Side-chain substitutions in a minibinder against a MerR family regulator

The target was a DNA-binding transcriptional regulator of the MerR family, represented by a sequence that may cover only one domain of the protein. The site was a mostly helical patch, bordered by loops and a strand, where arginines lay among hydrophobic side chains.

The target sequence was: MKLRRSPGANGNEMMNTVTTSNNLEDHEITYRIGELSSEFDVTLRTLRFYEDKELLFPKRVGNTRLYSRADRARLKLILLGKRVGLSLQDVKELLSLYDAKGDNRRQLGAAVQKGEQQMSVLVRQRESVEKAIAELNDTLGKLRSLIAEKEK

The starting design, a 70-residue helical minibinder, was: MKNLKDALEYMRYLVSHPEEIPDPDERVEAQYEAMDIVLKIAKELGIDSDETYEILDQIDREAEEYLKEQ

Structure prediction before any mutation:
Amino acid sequence: MKLRRSPGANGNEMMNTVTTSNNLEDHEITYRIGELSSEFDVTLRTLRFYEDKELLFPKRVGNTRLYSRADRARLKLILLGKRVGLSLQDVKELLSLYDAKGDNRRQLGAAVQKGEQQMSVLVRQRESVEKAIAELNDTLGKLRSLIAEKEK
Amino acid sequence: MKNLKDALEYMRYLVSHPEEIPDPDERVEAQYEAMDIVLKIAKELGIDSDETYEILDQIDREAEEYLKEQ
Repeated sequence: MKLRRSPGANGNEMMNTVTTSNNLEDHEITYRIGELSSEFDVTLRTLRFYEDKELLFPKRVGNTRLYSRADRARLKLILLGKRVGLSLQDVKELLSLYDAKGDNRRQLGAAVQKGEQQMSVLVRQRESVEKAIAELNDTLGKLRSLIAEKEK
Repeated sequence: MKNLKDALEYMRYLVSHPEEIPDPDERVEAQYEAMDIVLKIAKELGIDSDETYEILDQIDREAEEYLKEQ
């Protein structure tokens, strides 16, 4: 229906999430380090490593590190890149495009090319694994046949 | 904390015994303080920071397996 209406309980989840931190006028959601560690299944050392590599930028409030919504999105990109086999340098370049909202066409083209190259690597890896599975299945079939012959 | 071995063993103890510091925020800061000591000593010994982080990551993995057994 519409987004207007009912104070407080209208189900506007964007408004509810924006007001959880001590951020001033930015309407920025913040996350504690434990929340990110649990949500993404990463260690405290890993989060500190990314901070030291200038990939995440938590804010210090007293003794607490607070991560922004942008930091959470950065962490998602970092972990995606790691999962698909991109180098940390490649990930850093992708993060620079994310931070700039993709306004640089040359940088976007380079990112697409890098992604396509990595896709080819992954497709070849998948094909290799599929071949290995087929070979193992064939071998197991032969072994089971030999077992059946010995029982005669 | 005089040498890398002792600093690493203290780090290992902290991550393997989260009950020693029940408050999550204090526990994070204690672990980060211990980690800063490891990083400082490793740097003084000429160990690359990336290598030091790999050692710390291995400690996390070992502690995770230990805690599963508890």

Every structure and outcome described here was predicted by computation, and none was measured in an experiment.

On the target, helices supplied I33, G34, L44, R45, R48, F49, D52 and K53, while R32 and T43 sat in loops and R65 in a strand. The binder faced them mainly with its second and third helices. Each trial made one substitution in the best design so far, called the incumbent, and was judged against it.

Trial 1 made Q31E in the binder's second helix, and the modelled interaction got stronger. The glutamine had formed a hydrogen bond to target R45. Glutamate, almost the same shape but negatively charged, formed a salt bridge with that arginine and also rested against target L44. Elsewhere, binder Y32 gained a hydrogen bond to target R65, while the salt bridges from binder D25 and E29 to target R32 and R65 were lost, as was the contact of binder V28 with target I33. The charge pairing with R45 apparently outweighed those losses, and Q31E was carried forward.

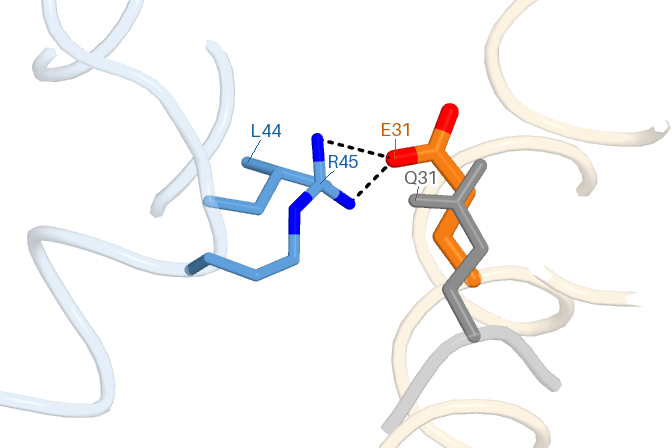
Q31E beside target L44 and R45, with the old side chain in gray, the new one in orange and the target's residues in blue. These views use one predicted model apiece and draw its polar contacts as dashes; only those that persist from model to model count as bonds in the text.

Trial 2 tested D36E, further along the same helix, and it was predicted to be damaging. Aspartate and glutamate both formed a salt bridge with target R48, and the variant even recovered the bridge between binder D25 and target R32. The contacts therefore did not explain the result, although a longer, more flexible side chain may have cost more to hold in place. The incumbent kept D36.

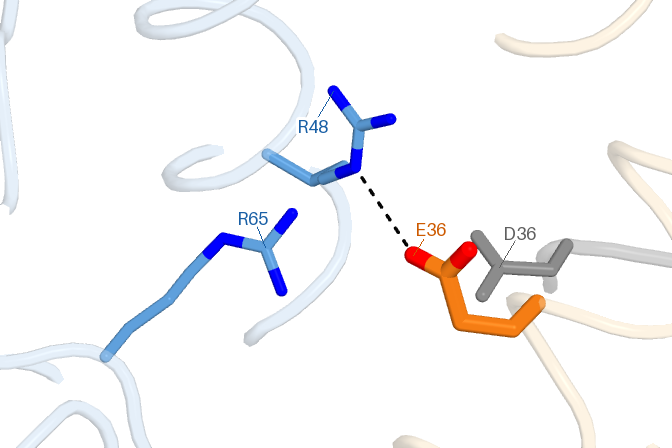
D36E with target R48 and R65.

In trial 3, Y53F in the binder's third helix was predicted to be advantageous. The tyrosine had lain against target R48, F49 and D52, with a hydrogen bond to D52. Phenylalanine gave up that bond and kept the packing, which suggested that the ring was the useful part. A hydroxyl must shed water to enter an interface, and its hydrogen bond does not always repay that cost.

Changes elsewhere may also have contributed. Binder D25 paired with target R32, and binder V28 and E29 gained contact with target I33 and T64. Binder M11 lost contact with target R45, and the hydrogen bonds from binder Y32 and D60 to target R65 and T43 disappeared. Y53F joined Q31E in the incumbent.

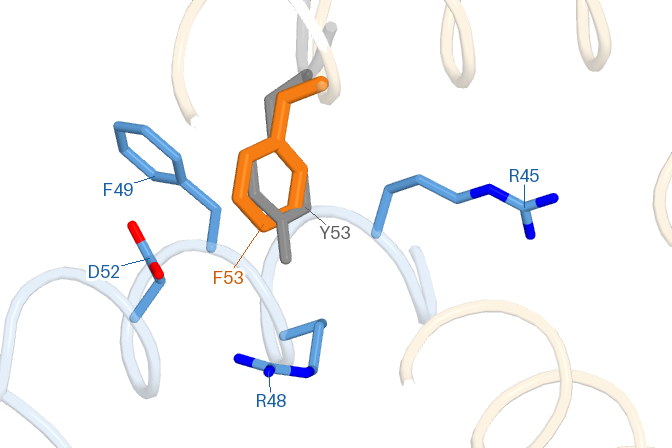
Y53F among target R45, R48, F49 and D52.

Trial 4 introduced E29K in the second helix, and the modelled interaction became much weaker. In the incumbent, E29 touched target T64, hydrogen-bonded to the backbone of target R65 and formed a salt bridge with its side chain. With lysine there, the binder could not be placed reliably on the target. A positive charge facing an arginine was the likely cause, and the substitution was dropped.

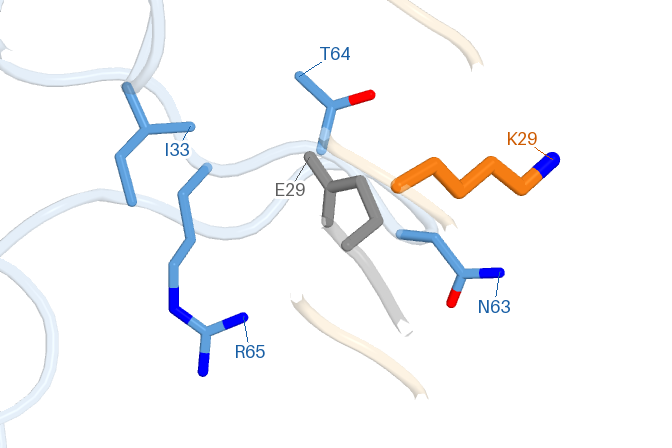
E29K near target I33, N63, T64 and R65.

Trial 5 tried E29R at the same position, and it too was predicted to be severely damaging. No dependable arrangement of the complex emerged, so there were no new contacts to inspect. Arginine offers more hydrogen-bond donors than lysine, but it presumably brought the same repulsion to target R65, where glutamate had brought attraction. E29 stayed.

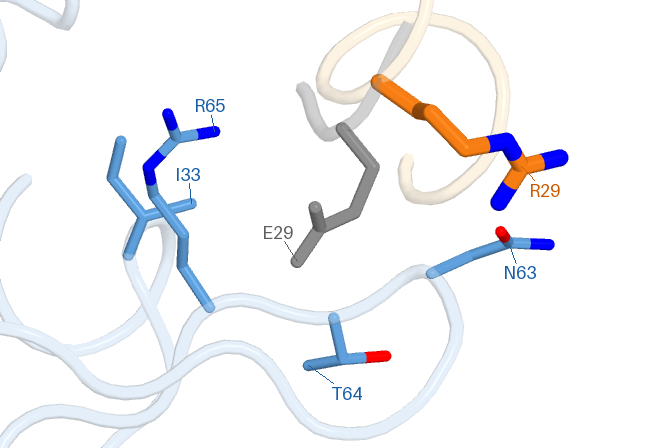
E29R near target I33, N63, T64 and R65.

With D50E in the third helix, trial 6 left the modelled interaction essentially unchanged. The aspartate had formed a salt bridge with target K53, and glutamate preserved it while adding some packing against that lysine. The extra length was predicted to be tolerated, perhaps because a flexible lysine can meet an acid at more than one distance. With no clear gain, the incumbent retained D50.

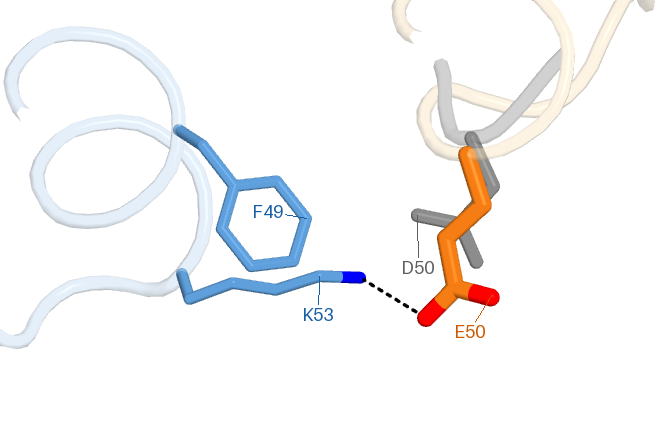
D50E beside target F49 and K53.

Trial 7 made D60R, later in the third helix, and the substitution was predicted to be highly damaging. D60 had leaned against target R45 and formed a salt bridge with it, whereas the arginine variant had no trustworthy bound position. The reversal probably both removed an attraction and set like charges side by side. It was not kept.

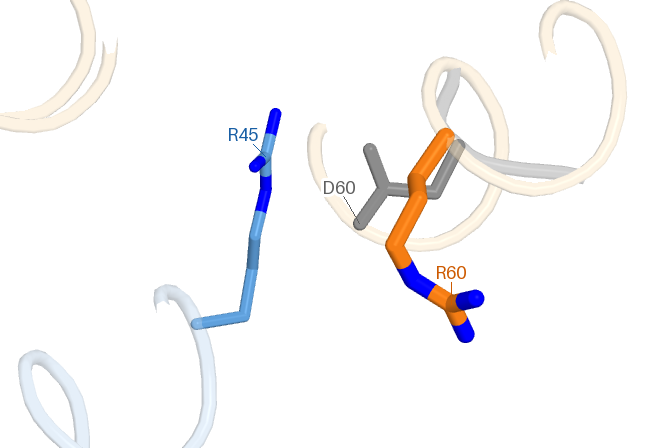
D60R with target R45, the variant superimposed on the earlier design's pose.

Trial 8 brought E29Q to the second helix, and the modelled interaction weakened sharply. Glutamine made a hydrogen bond to the backbone of target N63 in place of the glutamate's contacts with target T64 and R65. Salt bridges from binder D25 to target R32 and from binder E33 to target R60 also vanished, along with the packing of binder V28 on target I33. Since a neutral residue of similar shape fared badly, as lysine and arginine had, the negative charge itself seemed to matter. The incumbent again kept E29.

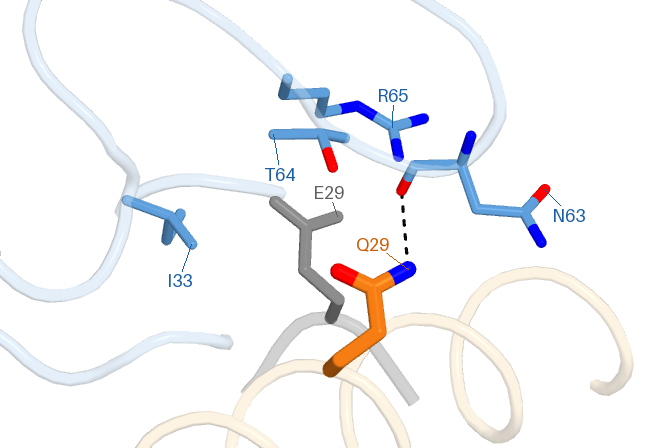
E29Q with target I33, N63, T64 and R65.

F53V, in the third helix, was the substitution in trial 9, and it was predicted to be very damaging. The phenylalanine had spread across target R48, F49 and D52, and with valine the binder's placement became uncertain. Valine is hydrophobic too, but it is short, branched close to the backbone and less suited to a helix. It probably could not cover the surface that either aromatic ring had reached, and F53 remained.

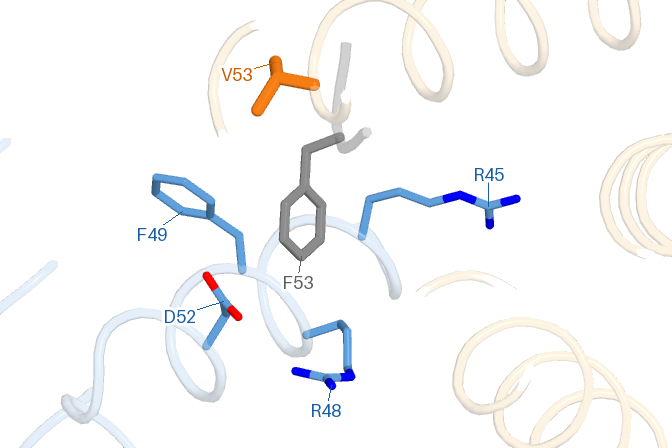
F53V among target R45, R48, F49 and D52, the variant overlaid on the earlier design's pose.

Trial 10 tested M35Q in the second helix, which made the modelled interaction far weaker. Methionine had nestled against target L44, R45 and R48, in the middle of the site. The glutamine variant yielded no reliable complex. Arginines have hydrocarbon stems as well as charged tips, and together with the leucine these plausibly formed a surface better suited to methionine than to a polar amide of similar length. M35 was retained.

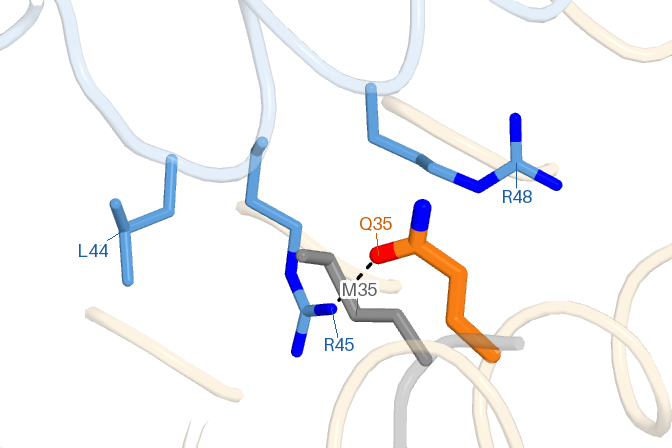
M35Q beside target L44, R45 and R48.

Trial 11 tested Y32E in the second helix, and the modelled interaction got much stronger. The tyrosine had packed against target I33, R48 and R65 and made hydrogen bonds to target E51 and Y67. Glutamate kept the contact with I33 and formed salt bridges with R48 and R65. An acid between these arginines appeared to be worth more than the ring and its hydrogen bonds, even though the tyrosine had looked well accommodated.

Around it, binder M11 regained contact with target R45, and binder D60 its hydrogen bond to target T43. Binder V28 lost contact with target I33, binder E29 lost its packing on target T64 and its bond to the R65 backbone, and binder D50 came close to the like charge of target D52. Y32E was carried forward with Q31E and Y53F.

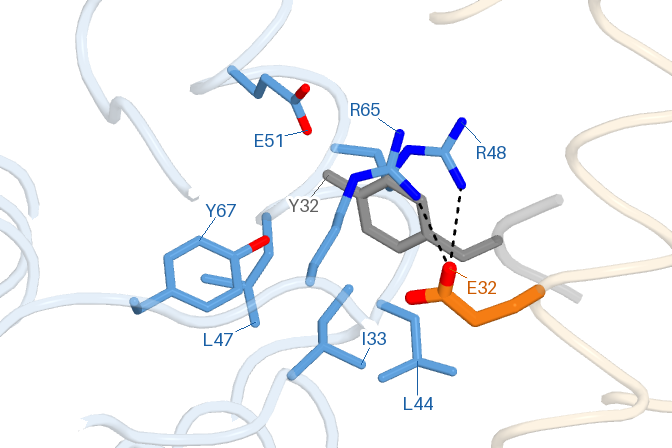
Y32E amid target I33, L44, L47, R48, E51, R65 and Y67.

In trial 12, E31D in the second helix was predicted to be strongly damaging. Glutamate had touched target L44 while pairing with target R45, but with aspartate no bound geometry could be assigned with confidence. The charge was the same and the side chain only one methylene shorter, so reach was probably what had been lost. Aspartate's lower preference for helices may have added to the cost. E31 stayed in place.

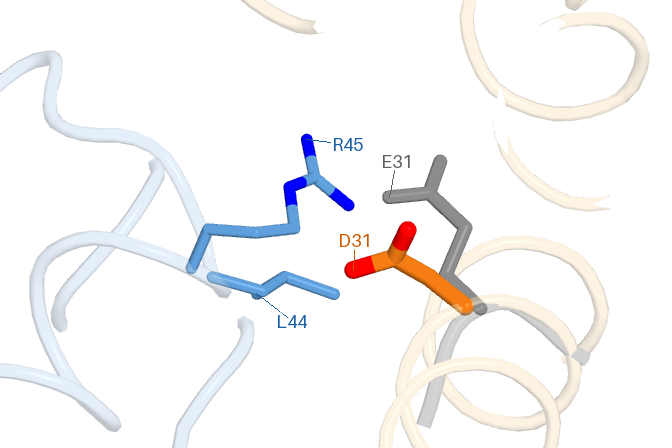
E31D with target L44 and R45, the variant superimposed on the earlier design's pose.

Trial 13 made D25N near the start of the second helix, and the modelled interaction was greatly weakened. The aspartate had formed a salt bridge with target R32. Asparagine keeps the size and removes the charge, and the variant could not be positioned convincingly. That pointed to a need for the charge, although this bridge had come and gone among earlier variants and may not account for the whole effect. The incumbent kept D25.

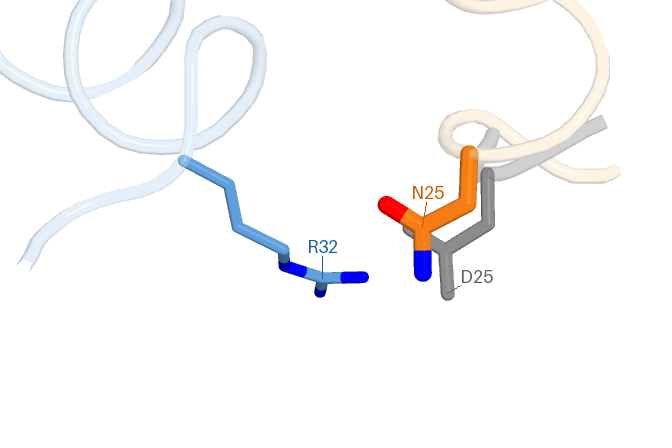
D25N with target R32, the variant overlaid on the earlier design's pose.

Trial 14 tried E32D in the second helix, and the modelled interaction got weaker. Aspartate still formed salt bridges with target R48 and R65, added a backbone hydrogen bond to R48, and touched target L44 instead of I33. However, the binder shifted on the target, so that its V28 and E31 came away from target L44 and its L56 from target R45. The shorter acid seemed to reach the arginines at the expense of packing elsewhere, and E32 was retained.

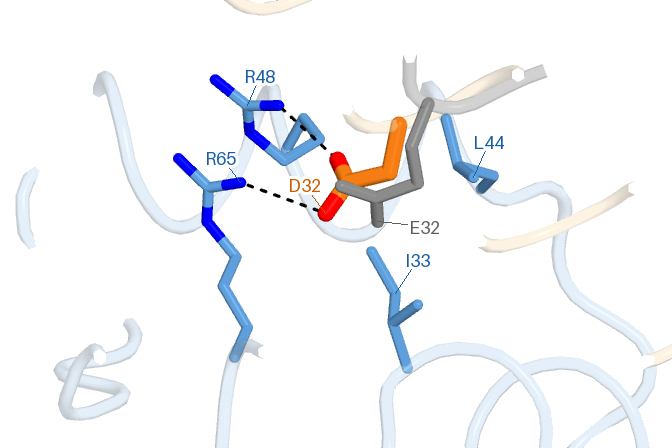
E32D among target I33, L44, R48 and R65.

The substitution in trial 15 was M35S, also in the second helix, and it was predicted to be severely damaging. Where methionine had lain against target L44, R45 and R48, serine only grazed the arginines, and the binder settled in a different position. Taken with the glutamine variant, this suggested that the position needed a side chain both long and nonpolar. The incumbent was unchanged.

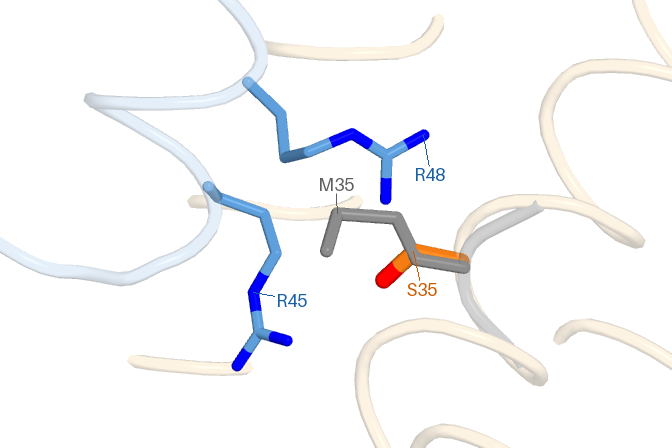
M35S with target R45 and R48, the old binder superimposed on the new pose.

Trial 16 placed L56K in the third helix, and the modelled interaction became far weaker. Leucine had rested on target R45, whereas the lysine variant gave no credible bound structure. A positive charge there would be expected to repel R45 and might also compete for the binder acids that paired with it. L56 was kept.

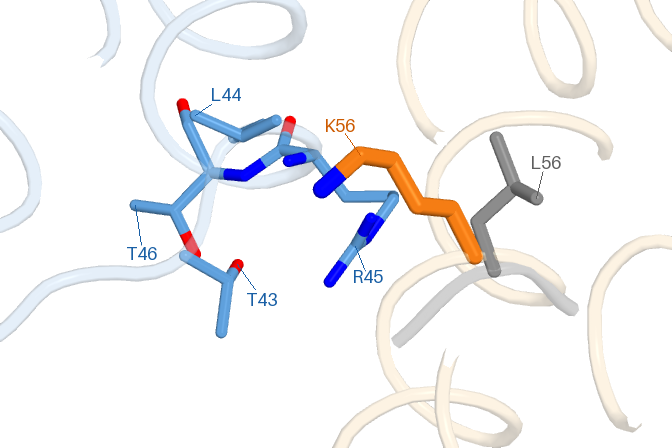
L56K near target T43, L44, R45 and T46, the variant overlaid on the earlier design's pose.

Trial 17 made E31W in the second helix, and it was predicted to be highly damaging. Tryptophan preserved the contact with target L44 but lost the salt bridge with target R45. Binder F53 and D57 gained packing on R45, and binder D36 paired with target R65, while binder M11 left R45 and binder D60 lost its contacts with target T43. The added bulk and new contacts apparently could not replace a well-placed charge, so E31 remained.

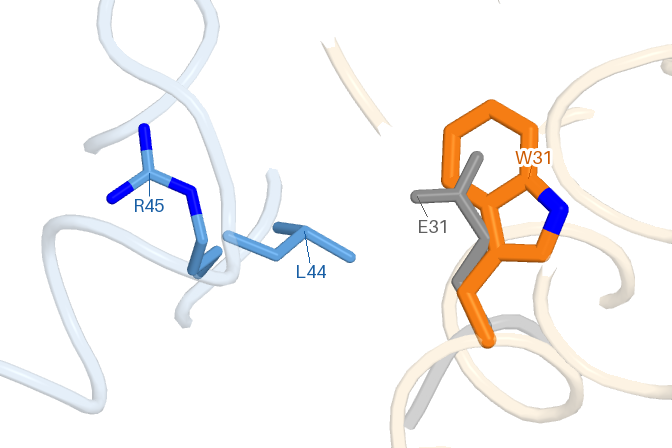
E31W beside target L44 and R45.

The best design overall was the incumbent from trial 11, carrying Q31E, Y32E and Y53F. Its modelled interaction was much stronger than that of the starting design, and its interface was predicted with confidence.

Its sequence was: MKNLKDALEYMRYLVSHPEEIPDPDERVEAEEEAMDIVLKIAKELGIDSDETFEILDQIDREAEEYLKEQ

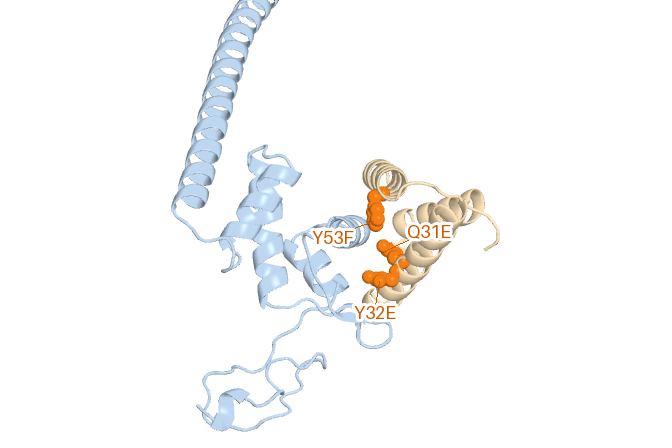
The whole final complex, with the target in pale blue, the binder in pale orange and the side chains that differ from the start as orange spheres.

What the predictions favored against this target was an acidic face matched to its arginines. Glutamate was preferred at binder position 31, facing target R45, and at position 32, between target R48 and R65. Acids were also favored at binder positions 25 and 60, facing target R32 and R45, and at position 29, although its contact with target R65 was not a constant feature of the models. Length had to suit each position: aspartate did better than glutamate at binder position 36, opposite target R48, while either served at position 50, opposite target K53.

Among those charges, the predictions favored substantial nonpolar side chains on the binder: methionine at 35 against target L44, R45 and R48, phenylalanine at 53 across target R48, F49 and D52, and leucine at 56 on target R45. Binder M11 and V28 added packing but were never varied. The changes to avoid, by the same predictions, were positive charges at binder positions 29, 56 and 60, neutral amides at 25 and 29, shorter acids or the aromatic residues tried at 31 and 32, polar residues at 35, and a small branched side chain in place of the ring at 53.